Recognition of a Pseudomonas TetR family regulator by an antibody Fv

A helical surface that mixes charged and nonpolar side chains poses a chemical problem: a binder must cover the nonpolar ones without stranding the charges away from water. The target here, a TetR family transcriptional regulator from Pseudomonas, presents such a surface to an antibody's VH and VL domains.

Target sequence: MAFDRTQQLEQALLAVIAAATKMGVSSDALCAEAVGGLMADRNWQWSLSEHKHGAADEIEEALTKYLLAGVAKSPPTYRESPLL

Starting Fv: VH: EVQLQESGPSLVKPSQTLSLTCSVTGDSVTSGRDSWIRKFPGNKLEYMGYILDGGLKAYHPSLKSRISITRDTSKNQYYLQLNSVTTEDTATYYCARSGRHYWGQGTSVTVSS VL: DIVLTQSPATLSVTPGDSVSLSCRASQSFMGFVHWYQQKSHESPRLLIKYISSRMSGIPSRFSGSGSGTDFTLSINSVETEDFGMYFCQQSYAPLYTFGGGTKLEIK

Backbone model:
């Protein structure tokens, strides 16, 4: 149960990152804004200060996993605009 | 309290395999990022690699396919194997986890004939 | 991969001085820069995560800032226990890298 929930939350986070990228938001900009919001912890009513580092670490890990999977999919070899 | 301790040989001959163990207490290795970092003579740090939840791994390209990082959840340990060592692998080796907040004390490894 | 260039390589100061340590990245990225201190015969200690967030127990004289390619660790009024090596580290790209380090030493 707890293990399945953790896997589901991670997959949900990865899906949100992927969807934002398809909408033209670069994955690093998205994740950096999210981490910045967690560190400022008064910007979001649902954000709890005792969880900010743990939540930021989950975002860091998800960005890493997203980028590793993106490399495996063999993206174009020339530089592309993140807004495509 | 989370504690990490490196163990393994302090002297390894060239061309042999370096095998190190990180033993974890106060936390479980079933989840999290489990990393190996080394410090060369001259105070240079190298992030050797890590293993994530779900088994994804990333390794330093200079270590190519001679490095392996694995974990054993039943022993609450994770491991470094570095094949075909040379004198340039002489370093202090650290294990680290929980976003690099927890570090072992480090173990000095000399590669010499 | 991302190269982090730290400057200066050595910084000699008197306790009470305020200093800034530079970390410059080879390409622009956002957010995933961290700072470590390492004293002689000790393991690295994480000071600051995500550019500016101090870890628990780190004195307020340490602060971090930066964006794009330029990141800074500042130490306001250096104390004798602050001497040692300082490293920046990035976790944006899957191959994590450290800067070459800055040695903070007593003048």
């Amino acid at each position: 149960m707890a293990f399945d929930r953790t896997q589901q939350l991670e997959q949900a986070l990865l899906a949100v990152i992927a969807a934002a990228t398809k909408m033209g938001v670069s994955s690093d900009a998205l994740c950096a804004e999210a981490v910045g919001g967690l560190m400022a912890d008064r910007n979001w009513q649902w954000s709890l200060s005792e969880h900010k580092h743990g939540a930021a670490d989950e975002i860091e890990e998800a960005l890493t996993k997203y980028l590793l999977a993106g490399v495996a999919k063999s993206p174009p070899t020339y530089r592309e605009s993140p807004l495509l | 309290e989370v504690q990490l301790q490196e163990s393994g040989p302090s002297l390894v001959k060239p061309s042999q395999t370096l095998s190190l163990t990180c033993s974890v207490t106060g936390d479980s290795v079933t989840s999290g990022r489990d990393s190996w970092i080394r410090k060369f003579p001259g105070n240079k740090l190298e992030y050797m690699g890590y293993i994530l939840d779900g088994g994804l791994k990333a390794y330093h390209p200079s270590l190519k396919s001679r490095i392996s990082i694995t974990r054993d959840t039943s022993k609450n340990q994770y491991y470094l194997q570095l094949n075909s060592v040379t004198t340039e692998d002489t370093a202090t080796y650290y294990c680290a986890r929980s976003g690099r907040h927890y570090w072992g004390q480090g173990t000095s490894v000399t590669v010499s004939s | 991969d991302i190269v982090l260039t730290q400057s200066p390589a050595t910084l000699s100061v008197t306790p009470g001085d305020s200093v800034s340590l530079s970390c410059r990245a080879s390409q622009s990225f956002m957010g995933f820069v961290h700072w470590y201190q390492q004293k002689s015969h000790e393991s690295p200690r994480l000071l600051i995560k995500y550019i500016s967030s101090r870890m628990s127990g780190i004195p307020s004289r340490f602060s971090g800032s930066g964006s794009g390619t330029d990141f800074t660790l500042s130490i306001n009024s250096v104390e004798t226990e602050d001497f040692g090596m300082y490293f920046c580290q990035q976790s944006y790209a899957p191959l994590y890298t450290f800067g070459g380090g800055t040695k903070l030493e007593i003048k």

Numbering runs sequentially along each chain. All structures and outcomes reflect how a predictive model sees the interface, and none comes from an experiment. Each candidate is built on and compared with the reference, the best design so far, initially the starting Fv.

1. In VL CDR-L1, M becomes W at position 30 and F becomes H at 32. M30 grazes target A32, while F32 rests against target C31, V35, E60 and L63. The candidate underperforms in silico. No reliable pose emerges, so new contacts cannot be assigned. A polar imidazole may suit this largely nonpolar patch poorly, or the indole may be too bulky.

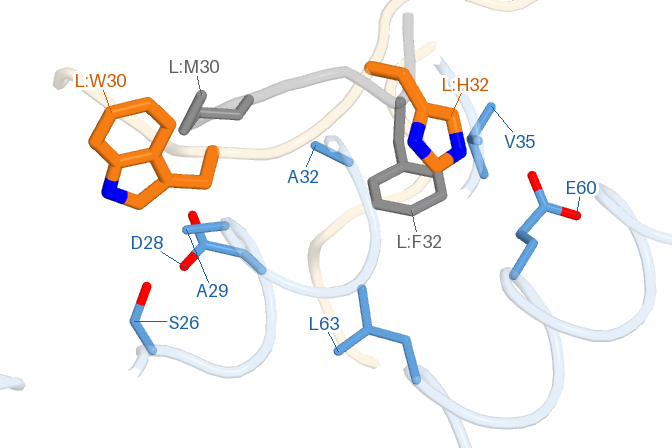
VL M30W and F32H, overlaid on the earlier pose near target A32, V35, E60 and L63, with old side chains gray, new ones orange and target residues blue. These views use one predicted model apiece and draw its polar contacts as dashes; a bond that most other predictions lack is treated as absent in the text.

2. VH CDR-H2 receives G to N at position 54 and L to Q at 56. G54 has no lasting contact, and L56 lies against target K65 and L68. The pair is predicted to stabilize the complex and becomes the reference. N54 now meets K65, and Q56 keeps L68. Amides plausibly suit a patch where a charge adjoins a hydrocarbon side chain.

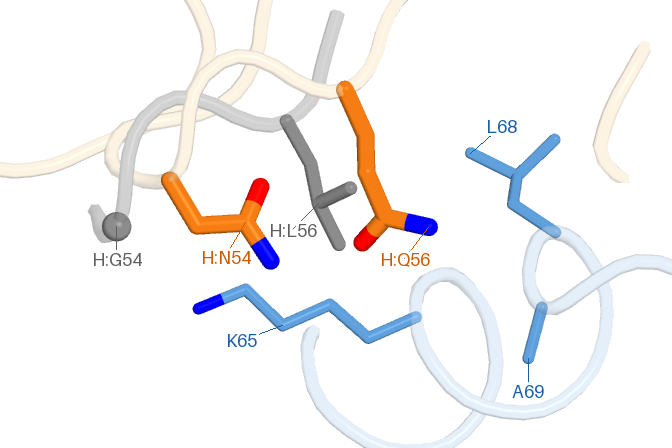
VH G54N and L56Q beside target K65, L68 and A69.

3. The mutations are N to Y at VH position 54, which contacts target K65, and H to S at VL position 34, which hydrogen-bonds to target E60. The modelled interface deteriorates. Y54 turns to target Q7 and E10, hydrogen-bonding to the latter, while S34 loses contact and VH Q56 leaves target L68. The new contacts apparently do not repay those surrendered.

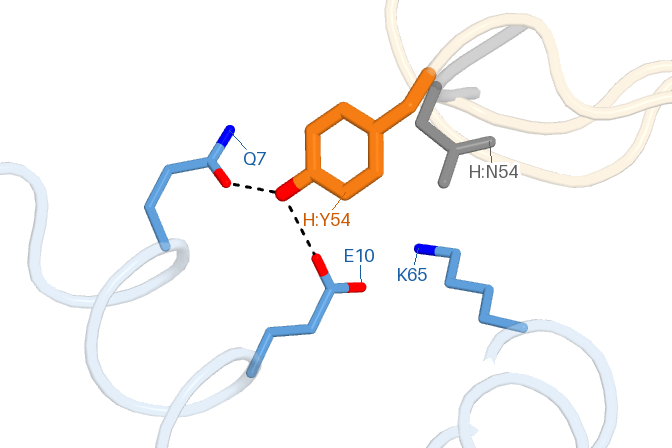
VH N54Y with target Q7, E10 and K65.

4. K changes to L at VH position 57, and Y to R at position 96 in VL CDR-L3. K57 brushes target L68, and Y96 hydrogen-bonds to target T64. This candidate outperforms in silico and takes over as the reference. Both contacts persist, although VH N54 leaves target K65. The contacts do not explain the gain, but a cation near target E60 may help.

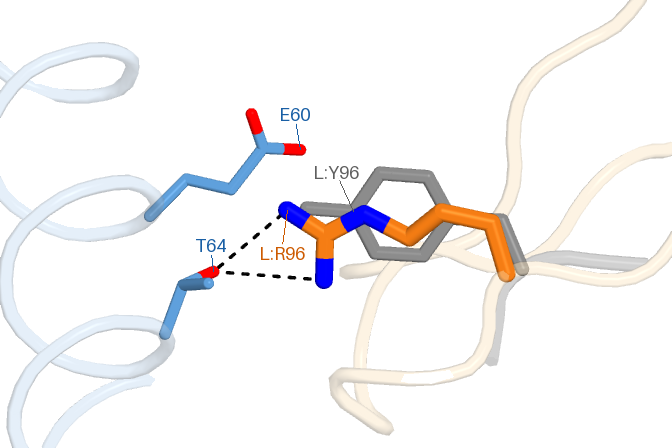
VL Y96R near target E60 and T64.

5. VH takes D to M at position 53 and L to M at 57. D53 forms a salt bridge with target K65 but sits near the like charges of target E10 and E61; L57 skims target L68. The mutations are predicted to diminish binding. The pose shifts, M53 only grazes E61, and both M57 and VH Q56 are out of touch with L68. Losing a polar partner for K65 may outweigh any relief from repulsion.

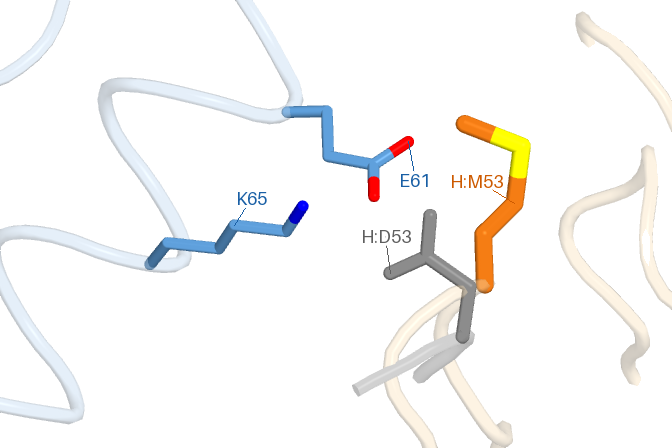
VH D53M with target E61 and K65.

6. R becomes S at position 33 in VH CDR-H1, and Y becomes L at VL position 92. R33 forms salt bridges with target E60 and E61, while Y92 rests on target D28 and hydrogen-bonds to it. The modelled interface improves, giving a new reference. S33 makes no lasting contact, L92 stays against D28, and in a shifted pose VH A58 reaches target L68. Smaller side chains may let the Fv seat better, even at the cost of salt bridges.

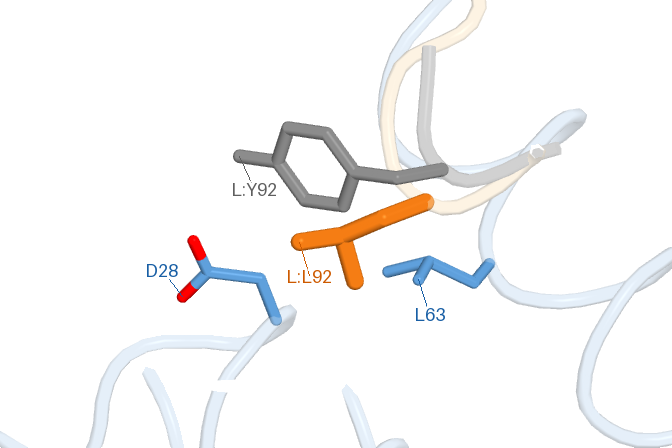
VL Y92L beside target D28 and L63.

7. VL CDR-L3 carries S to A at position 91 and L to D at 92. S91 hydrogen-bonds to target E60, and L92 contacts target D28. The pair is predicted to destabilize the complex. A91 scarcely reaches E60, and D92 disengages. As the pose moves, hydrogen bonds from VL H34 to E60 and from VL R96 to target T64 also break. Removing the hydroxyl may unsettle this polar network.

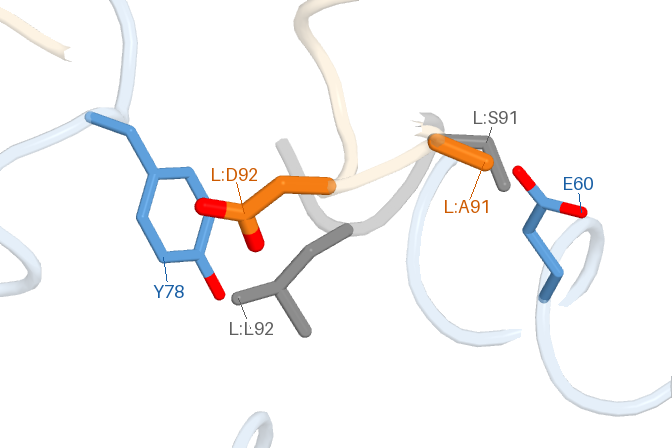
VL S91A and L92D near target E60 and Y78, with the old binder overlaid on the new pose.

8. The mutations are D to S at VH position 53, the salt-bridge partner of target K65, and P to V at VL position 94, which lies on target L67 and L68. Predicted binding is essentially unchanged, and the reference stands. S53 hydrogen-bonds to target E61 and K65, while V94 covers the same leucines. Each replacement seems to preserve its predecessor's role.

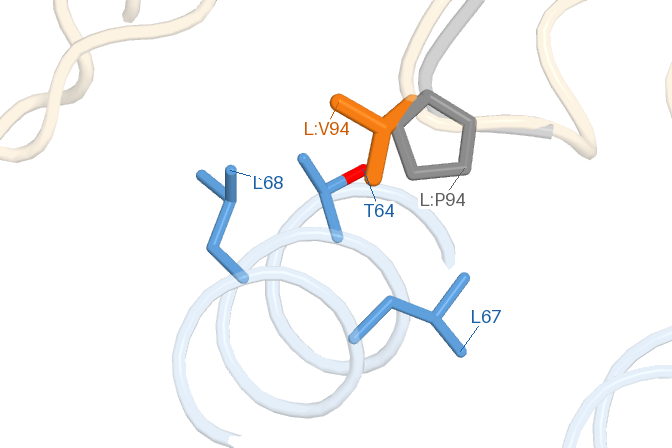
VL P94V against target T64, L67 and L68.

9. R changes to Y at position 100 in VH CDR-H3, and Y to T at position 50 in VL CDR-L2. R100 forms a salt bridge with target E60. Y50 covers target V35, M39 and A56, hydrogen-bonding to the A56 and D57 backbone and the D57 side chain. The modelled interface deteriorates sharply. Y100 hardly meets E60, T50 reaches only target A32 and V35, and VL S53 leaves target H53. Threonine is probably too short to span the nonpolar patch and its polar edge.

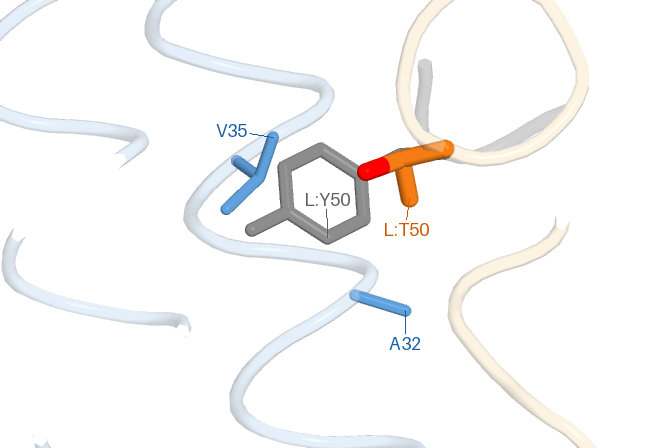
VL Y50T near target A32 and V35, with the old binder overlaid on the new pose.

10. VL receives Y to N at position 50 and R to F at 96. Y50 spans the stretch from target V35 to D57, and R96 hydrogen-bonds to target T64. The candidate underperforms in silico by a wide margin. N50 retains V35 and M39 but none of the hydrogen bonds, and F96 merely brushes target E60 and T64. The likely causes are an amide that lacks tyrosine's reach and a phenyl ring that has no hydrogen-bond donor.

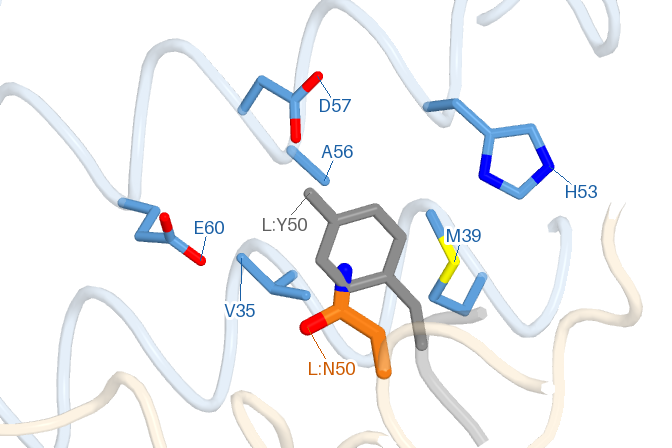
VL Y50N among target V35, M39, A56, D57 and E60.

11. In VL, S becomes Q at position 53 and L becomes E at 92. S53 hydrogen-bonds to target H53, and L92 contacts target D28. The candidate performs about equally in silico, so the reference is kept. Q53 moves to target M39, while E92 stays against D28 despite their like charges. New packing in the shifted pose, including VH Y50 on target L68, may offset the costs.

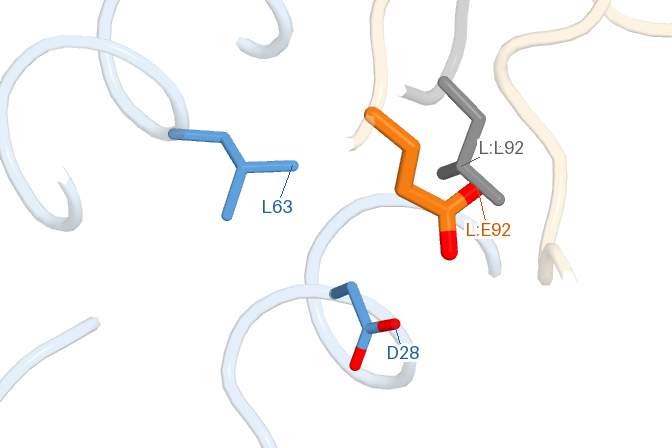
VL L92E near target D28 and L63.

12. The mutations are R to Y at VH position 100 and S to K at VL position 91. The old residues both engage target E60, by salt bridge and hydrogen bond respectively. The combination is predicted to diminish binding. K91 forms its own salt bridge with E60, but Y100 disengages and VH A58 loses target L68 as the pose shifts. Relocating the cation apparently does not reproduce the original fit.

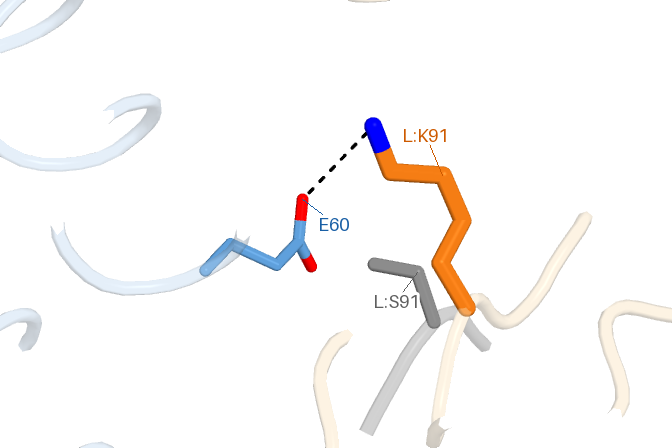
VL S91K with target E60.

13. G changes to S at VH position 99, and G to N at VL position 31. G99 has no persistent contact, and G31 grazes target V35. The pair is predicted to boost binding and becomes the reference. N31 lies against target A32 and V35 and hydrogen-bonds to the A32 backbone, while S99 just reaches target D57. VL M30 gains target D28 and A29, and VL Y50 gains a hydrogen bond to target E60 as VL H34 loses one. The closer fit of CDR-L1 is a plausible explanation.

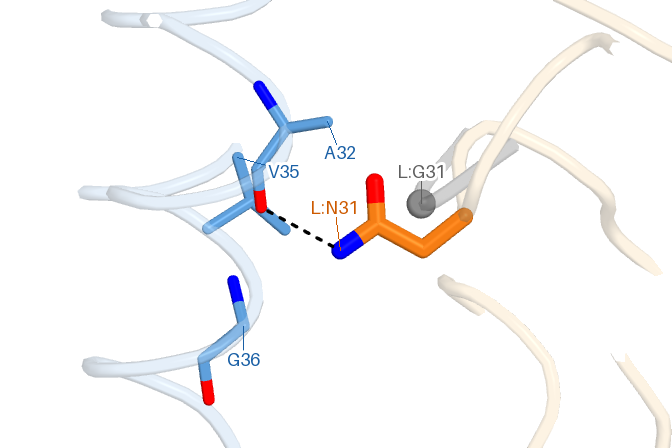
VL G31N beside target A32, V35 and G36.

14. S becomes Q at VH position 99, which skims target D57, and S becomes P at VL position 53, which hydrogen-bonds to target H53. The modelled interface deteriorates. Q99 presses on D57, and P53 trades H53 for target M39. VL Y50 loses its bond to the D57 backbone, and VL R96 loses the salt bridge it has by now formed with target E60. Since leaving H53 is tolerated in candidate 11, these neighboring losses may matter more.

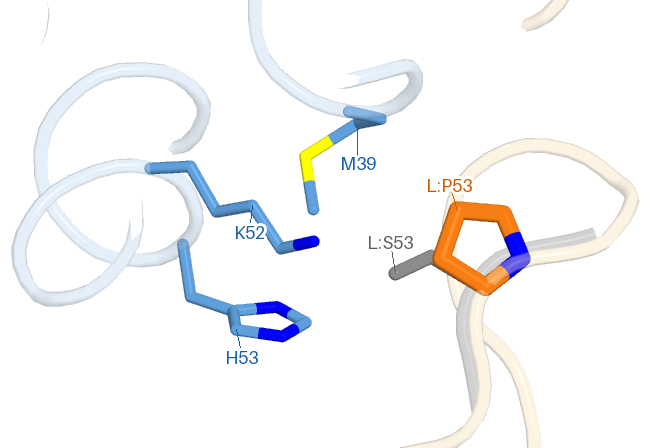
VL S53P near target M39, K52 and H53.

15. VL takes Y to R at position 50 and P to H at 94. Y50 covers target V35, M39 and A56 and hydrogen-bonds to target D57 and E60; P94 rests on target L67 and L68. The mutations are predicted to destabilize the complex severely. R50 forms salt bridges with both acids but abandons V35 and M39, while H94 exchanges L67 for target V71. Charge pairing seems a poor substitute for the lost nonpolar cover.

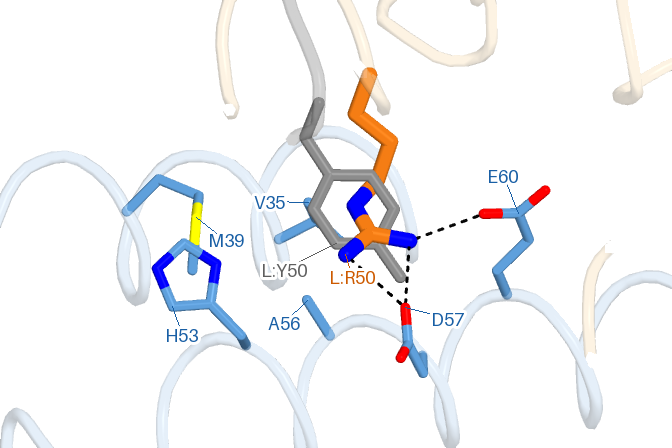
VL Y50R among target V35, M39, A56, D57 and E60.

The best design is candidate 13, which far outperforms the starting Fv in silico and has a confidently predicted interface. It carries forward the mutations of candidates 2, 4, 6 and 13. Because they arrive in pairs, none can be credited alone.

Final Fv: VH: EVQLQESGPSLVKPSQTLSLTCSVTGDSVTSGSDSWIRKFPGNKLEYMGYILDNGQLAYHPSLKSRISITRDTSKNQYYLQLNSVTTEDTATYYCARSSRHYWGQGTSVTVSS VL: DIVLTQSPATLSVTPGDSVSLSCRASQSFMNFVHWYQQKSHESPRLLIKYISSRMSGIPSRFSGSGSGTDFTLSINSVETEDFGMYFCQQSLAPLRTFGGGTKLEIK

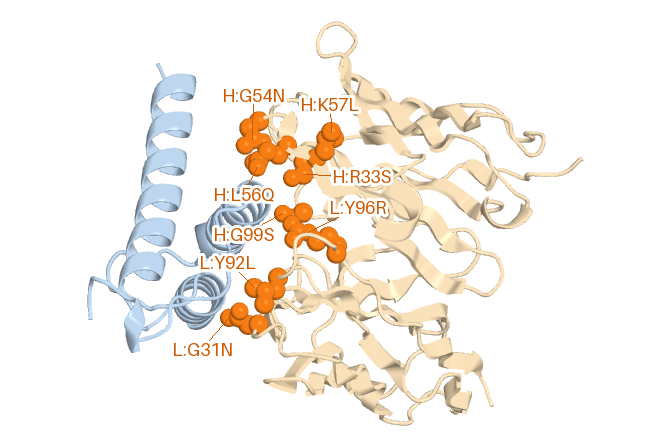
The final complex, with the target pale blue, the binder pale orange and side chains that differ from the start as orange spheres.

The predictions favor tyrosine at VL position 50, whose ring covers target V35, M39 and A56 while it hydrogen-bonds to the nearby acids. Every candidate that replaces it fares far worse, though each has another mutation. Beside it, they favor a phenyl ring at VL 32 and a small amide at VL 31 against target A32 and V35.

Around target D57, E60 and T64, the models favor well-placed donors and cations: VL K49, S91 and R96, with VH R100 retained. Target L67 and L68 suit a compact nonpolar residue, P or V, at VL 94. Target K65 and L68 suit polar side chains at VH 53, 54 and 56. Smaller residues at VH 33 and VL 92 accompany a predicted gain.

The predictions argue against tyrosine at VH 100, against stripping hydrogen-bond donors from VL 91 and 96, and against buying salt bridges at the expense of packing.